User: The target is AMP nucleosidase from an Alphaproteobacteria bacterium. Its site combines a strand's backbone, greasy side chains and charged groups, so a minibinder has to cover nonpolar surface while satisfying the polar atoms beside it.

Target: MSENKITIIAESFEAAALEFHRSKLSSKGYRMDGKITSQKFEYMDGPERKDLFDGKPMYSVCFIKDS

Starting binder: SNESEFENVLELMKSAKVLKIAEGAPDEEVIAALRRIVKNPRLLRKAIAAFRIMRRMGGKFELGIALEDDSLYIYATNSKGERLFFILKIN

In silico complex, binder last:
């Protein structure tokens, strides 16, 4: 039931922040849910955990729509 | 009149190549389709990584892919209705 949620995952902090402004989500009633965070992503290849994006941290930010 | 709110985020996707992926499609089929769309090998690896993240979230999805300037944009909606937008660099 997260129809009001948009997640952006970007290679840089600036790209994630810029997209919020460029897409004008604030004028559409969206607010940033928390702050821009970074994390490494992995996937399972059989029993082995492997890095995505060569182990580089990716920046993610979530937006939710105010009622 | 808010049914198209997400369209502003996807304005850059208007010239996108759209890949519609059936629920349950094997990873190999999706990766092969990505290979036909994304010619740059470094970008293809990033697109596959994005797909693997989307697959973890589960469900069916539509995948839109656009290249503008030196960035690769990938859009997806999972089975819960959540929208996911990747911004990846060519280099």

How does the binder sit?

Reply: The structures here are computed, and every verdict on binding is a prediction from a modelled interface rather than a measurement. The binder's fourth strand pairs with the target's strand from Lys5 to Glu11, while its second helix lies against target Phe41, Tyr43, Leu52 and Phe53.

User: Binder Lys46, in that helix, forms a salt bridge with target Glu11. Would Lys46→Ala strengthen binding?

Reply: No, predicted binding weakens sharply, and no reliable pose emerges. Alanine has neither the reach nor the charge to pair with the glutamate, which suggests the salt bridge helps anchor the binder.

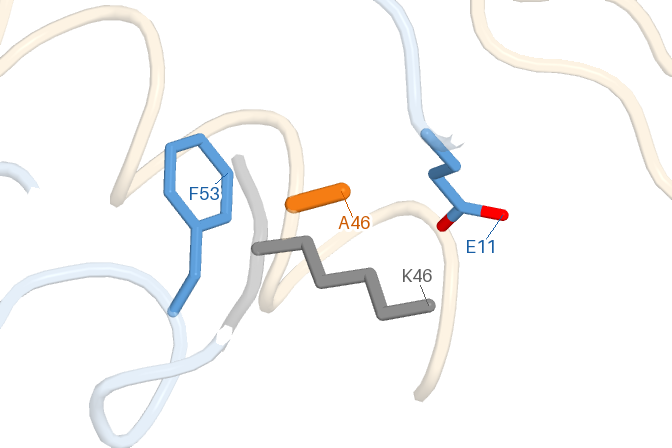
Lys46→Ala near target Glu11 and Phe53, with the old side chain gray, the new one orange and target residues blue. Throughout, dashed lines are the polar contacts of just the one model drawn; some don't hold up in repeat predictions, and the text doesn't count them.

User: Binder Phe85 makes backbone hydrogen bonds with target Thr7 and Ile9 and rests on Ile8. Is binding lower or higher after Lys46→Phe + Phe85→Leu?

Reply: Much lower, by prediction, with no dependable placement. Phenylalanine cannot form the salt bridge either. That could explain the drop, so the leucine cannot be judged from this pair.

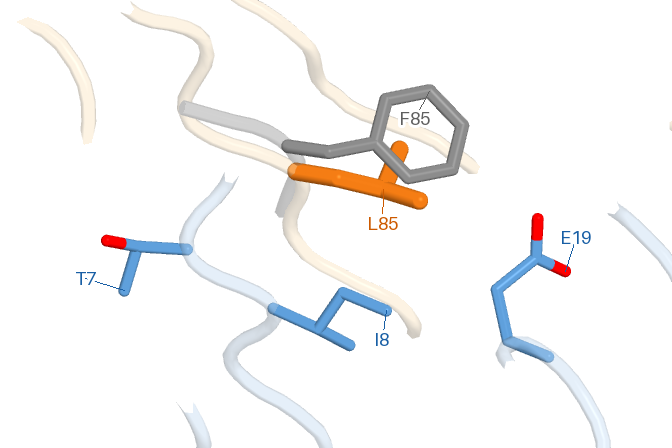
Phe85→Leu beside target Thr7, Ile8 and Glu19.

User: Binder Phe86 lies against target Ile9, and binder Lys89 touches target Glu11 and hydrogen-bonds to it through the backbone. Does Phe86→Tyr + Lys89→Arg weaken the interaction?

Reply: Yes, it is predicted to weaken greatly, leaving the pose uncertain. Both swaps look conservative, but tyrosine brings a hydroxyl to a nonpolar contact and arginine has a broader charged tip. Either might fit poorly.

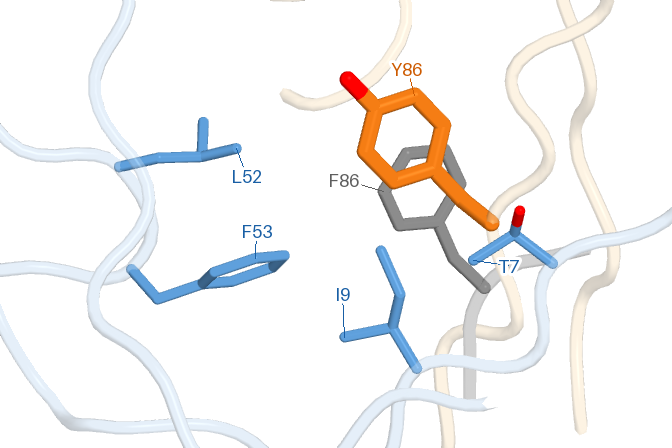
Phe86→Tyr among target Thr7, Ile9, Leu52 and Phe53.

User: Binder Leu84 touches target Thr7 and Ile9, next to the strand pairing made by Phe85. Would Leu84→Pro + Phe85→Tyr make binding stronger?

Reply: No, computed binding falls steeply, and the binder finds no convincing position. Proline lacks a backbone NH and tends to distort strands, making it the likelier cause, though the tyrosine is not tested separately.

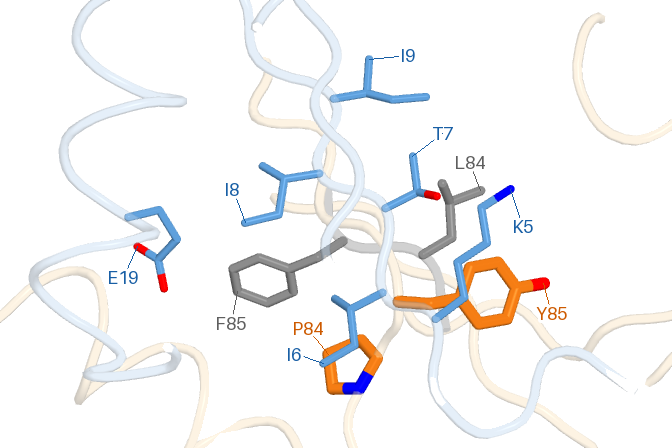
An overlay of Leu84→Pro + Phe85→Tyr along target Lys5 to Ile9 and Glu19.

User: Binder Asn8, in a loop, only grazes target Ser23 and Lys28. Where does binding go with Asn8→Asp + Phe86→Trp, which also replaces the ring on target Ile9?

Reply: Far lower in the model, with no trustworthy pose. Tryptophan may be too bulky there, or the new charge may unsettle the loop. The two effects cannot be separated.

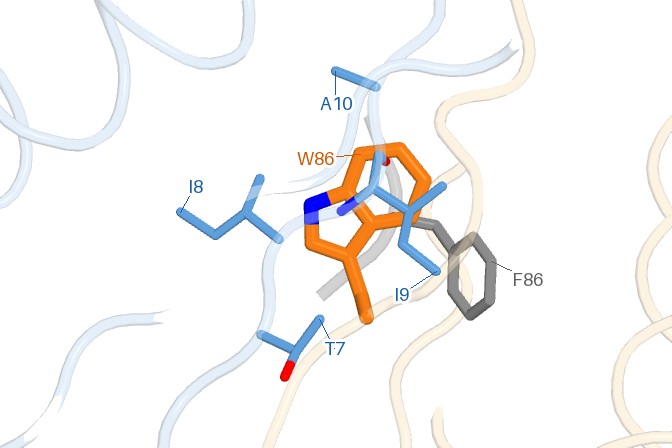
An overlay of Phe86→Trp against target Thr7, Ile8, Ile9 and Ala10.

User: Binder Phe6, also in a loop, rests on target Ile6. Does Phe6→His weaken the interaction?

Reply: No, the predicted interaction tightens, and this becomes the working design. His6 lies against target Arg22 instead, and binder Val9 gains a backbone hydrogen bond to target Ser23. The smaller, more polar ring may let the loop settle along the target's helix.

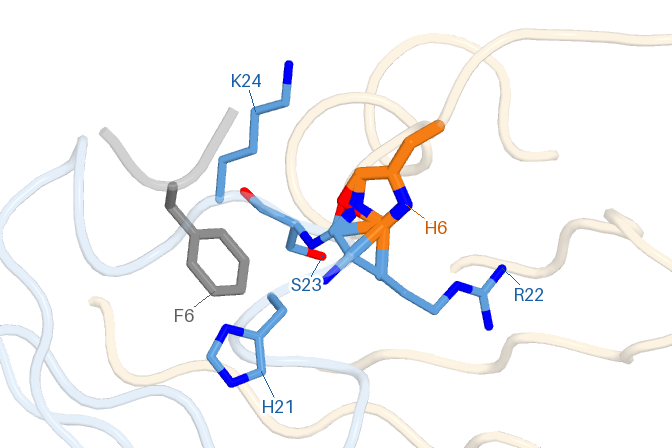
An overlay of Phe6→His near target His21, Arg22, Ser23 and Lys24.

User: Binder Tyr73, in the third strand, brushes target Glu19 and Arg22, while binder Leu88 contacts target Glu11 and Phe53. Would adding Tyr73→Asp + Leu88→Met strengthen binding?

Reply: No, it is expected to be much weaker than in the working design, and the pose is unresolved. Aspartate is a poor strand former and could be repelled by target Glu19, while flexible methionine may fit less snugly than leucine. Either could be responsible.

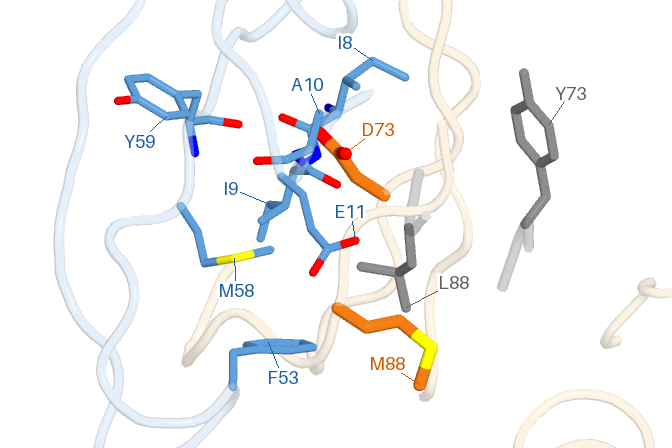
An overlay of Tyr73→Asp + Leu88→Met with target Ile8 to Glu11, Phe53, Met58 and Tyr59.

User: Binder Asn8 now rests on target Ser23, and binder Ala49, in the second helix, meets target Leu52 and Phe53. Is binding lower or higher after Asn8→Ala + Ala49→Val?

Reply: Much lower, as computed, with no settled pose. Branched valine may crowd a spot that suits a methyl group, although the loss of asparagine could matter too.

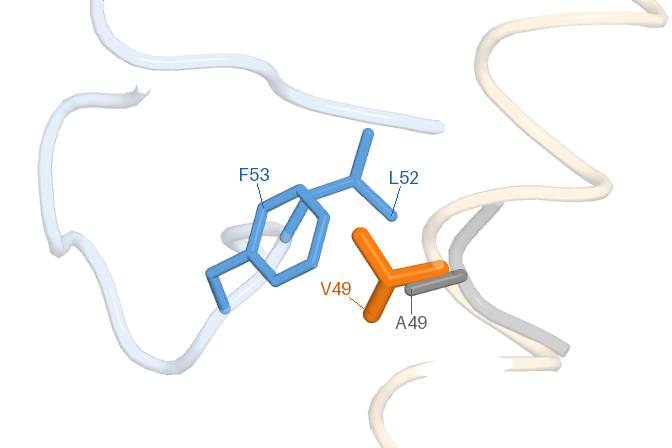
Ala49→Val facing target Leu52 and Phe53.

User: Does Leu88→Tyr alone, at the binder's contact with target Glu11 and Phe53, weaken the interaction?

Reply: Yes, the prediction is far weaker and offers no credible placement. The long, rigid ring probably cannot use the space that leucine fills. An aromatic neighbor on the target does not guarantee room for another ring.

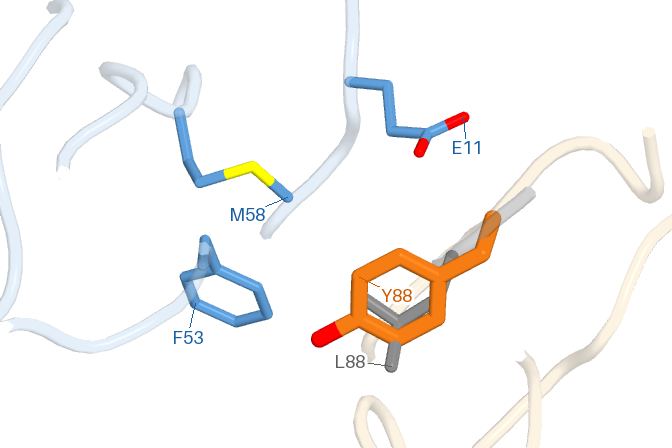
Leu88→Tyr near target Glu11, Phe53 and Met58.

User: Binder Leu84 still touches target Thr7 and Ile9, while Phe85 pairs with their backbone and now covers target Ile6 and Ile8. Would Leu84→Ile + Phe85→Leu make binding stronger?

Reply: Yes, predicted binding strengthens, and both mutations join His6 in the working design. Ile84 keeps the same partners. Leu85 preserves the backbone bonds and the contact with target Ile8, trading Ile6 for Glu19. Binder Tyr73 now rests on target Arg22, and binder Ile87 reaches target Ala15. Meanwhile, binder Val9 lets go of target Glu19 and Ser23, and binder Arg83 loses its backbone bond to target Lys5.

Isoleucine favors strands, and the smaller leucine may allow closer seating, but neither earns the credit alone. The result does suggest that Lys46→Phe was the trouble in the earlier pair containing Leu85.

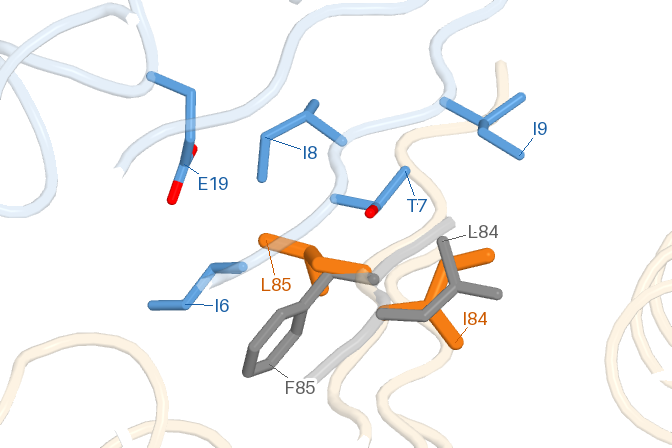
Leu84→Ile + Phe85→Leu along target Ile6 to Ile9 and Glu19.

User: Binder Lys89 still touches target Glu11 and bonds to it through the backbone. Is binding lower or higher after Lys89→Leu?

Reply: Far lower, according to the model, which cannot place the binder with confidence. Leucine could make the same backbone bond, so the side chain seems to matter, perhaps because a flexible positive group suits the neighboring glutamate.

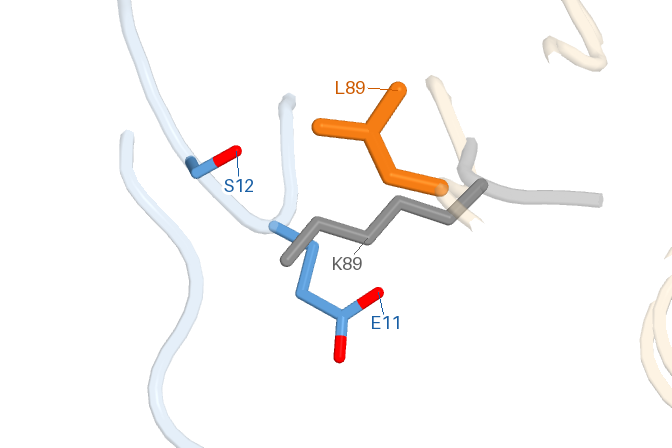
Lys89→Leu beside target Glu11 and Ser12.

User: Binder Gly81 makes only glancing contact with target Ser2. Does Gly81→Arg weaken the interaction?

Reply: Yes, greatly in the prediction, and no firm pose remains. So faint a contact does not explain that. Glycine may permit a backbone shape that the binder needs near the start of its pairing strand.

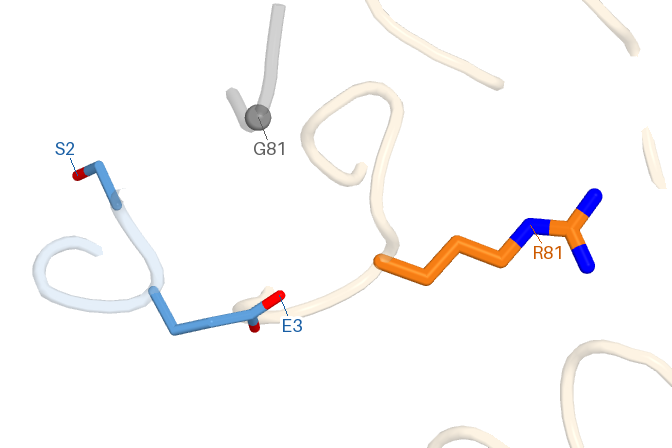
An overlay of Gly81→Arg near target Ser2 and Glu3.

User: Binder Leu12, in a loop, just skims target Arg22. Would Leu12→Gln strengthen binding?

Reply: No, predicted binding stays about the same, and the mutation is not kept. Gln12 has no lasting contact with the target, so this position probably contributes little.

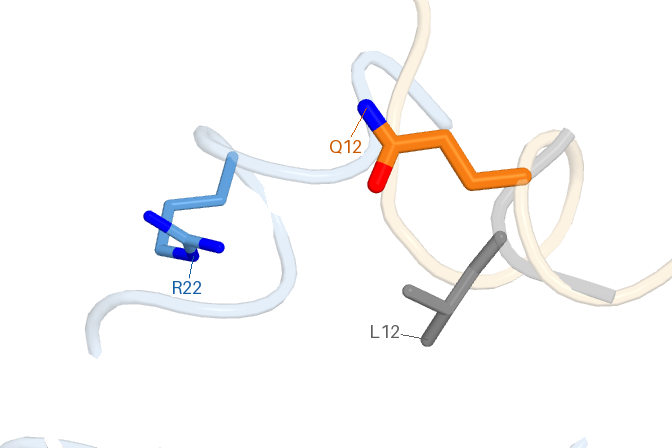
Leu12→Gln near target Arg22.

User: Binder Arg52 lies on target Tyr43 and Leu52, and binder Leu88 on target Glu11 and Phe53. Which way does binding move after Arg52→Glu + Leu88→Arg?

Reply: Steeply down in the calculation, with no reliable pose. Glutamate shortens the helix's side chain and reverses its charge, while arginine puts a charge against target Phe53. Both could hurt, and the nearby target Glu11 apparently offers no rescue.

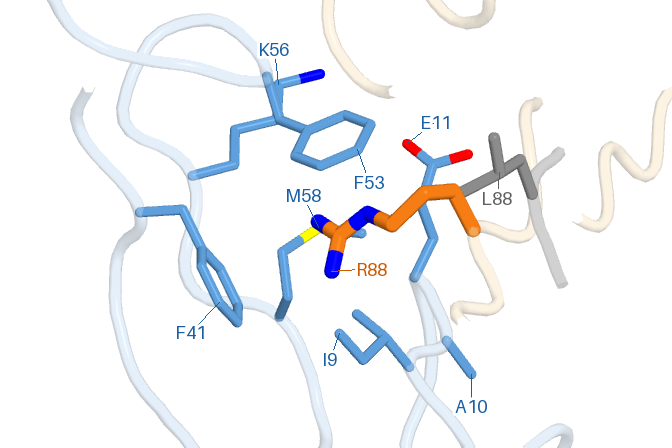
An overlay of Leu88→Arg among target Ile9, Glu11, Phe41, Phe53, Lys56 and Met58.

User: Does Lys89→Pro, at the binder residue whose backbone bonds to target Glu11, weaken the interaction?

Reply: Yes, the predicted loss is large. Pro89 still touches target Glu11, but the hydrogen bond is gone. Binder Tyr73 also leaves target Arg22, and binder Ile87 leaves target Ala15. Proline removes both the backbone NH and the charge, which plausibly loosens this end of the strand.

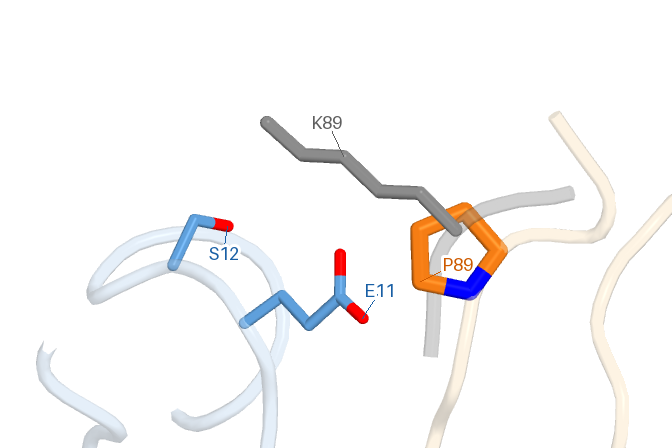
Lys89→Pro beside target Glu11 and Ser12.

User: Binder Leu10 and Met13 sit in a loop, and neither has a steady contact with the target. Would Leu10→Tyr + Met13→Pro make binding stronger?

Reply: Yes, binding is predicted to strengthen, and both mutations enter the working design. Tyr10 nestles against target Ile6, Ser23 and Leu25 and hydrogen-bonds to Glu19. Pro13 stays off the target, and binder Leu88 loses touch with target Glu11. Tyrosine seems suited to this mixed patch, offering a ring for the nonpolar surface and a hydroxyl for the carboxylate. Proline may help by stiffening the loop, so the gain belongs to the pair.

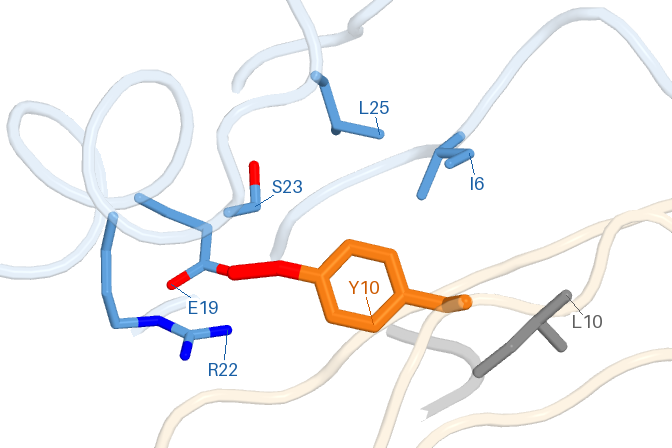
Leu10→Tyr among target Ile6, Glu19, Arg22, Ser23 and Leu25.

User: Which design comes out best overall?

Reply: The one carrying Phe6→His + Leu10→Tyr + Met13→Pro + Leu84→Ile + Phe85→Leu. It is predicted to bind far better than the starting binder, with a confidently modelled interface.

Final binder: SNESEHENVYELPKSAKVLKIAEGAPDEEVIAALRRIVKNPRLLRKAIAAFRIMRRMGGKFELGIALEDDSLYIYATNSKGERILFILKIN

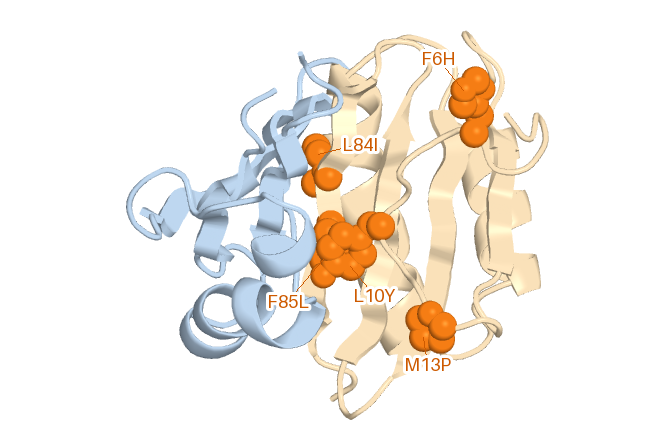
The final complex, with the target pale blue, the binder pale orange and side chains that differ from the start as orange spheres.

User: So what does this target want from a binder?

Reply: The predictions favor a regular strand whose backbone, at binder positions 83, 85, 87 and 89, pairs with target Thr7, Ile9 and Glu11. Binder Ile84, Leu85, Phe86, Ile87 and Leu88 supply its nonpolar packing. Around target Glu11, they favor lysines at binder positions 46 and 89.

In the best model, binder Ala49, Ile53 and the long Arg52 cover the patch of target Phe41, Tyr43, Leu52 and Phe53, while binder Arg56 bonds to the backbone of target Glu42. Toward the target's helix, the predictions favor histidine over phenylalanine at binder position 6, and tyrosine at 10 together with proline at 13. Binder Tyr73 meets target Arg22, and binder Glu11 forms a salt bridge with target Lys28.

They argue against uncharged replacements for either lysine, proline in the pairing strand, tyrosine at binder position 88 and arginine in place of binder Gly81. Extra bulk at binder positions 49 and 86, and charge at 88, also look risky, though that evidence comes only from paired mutations.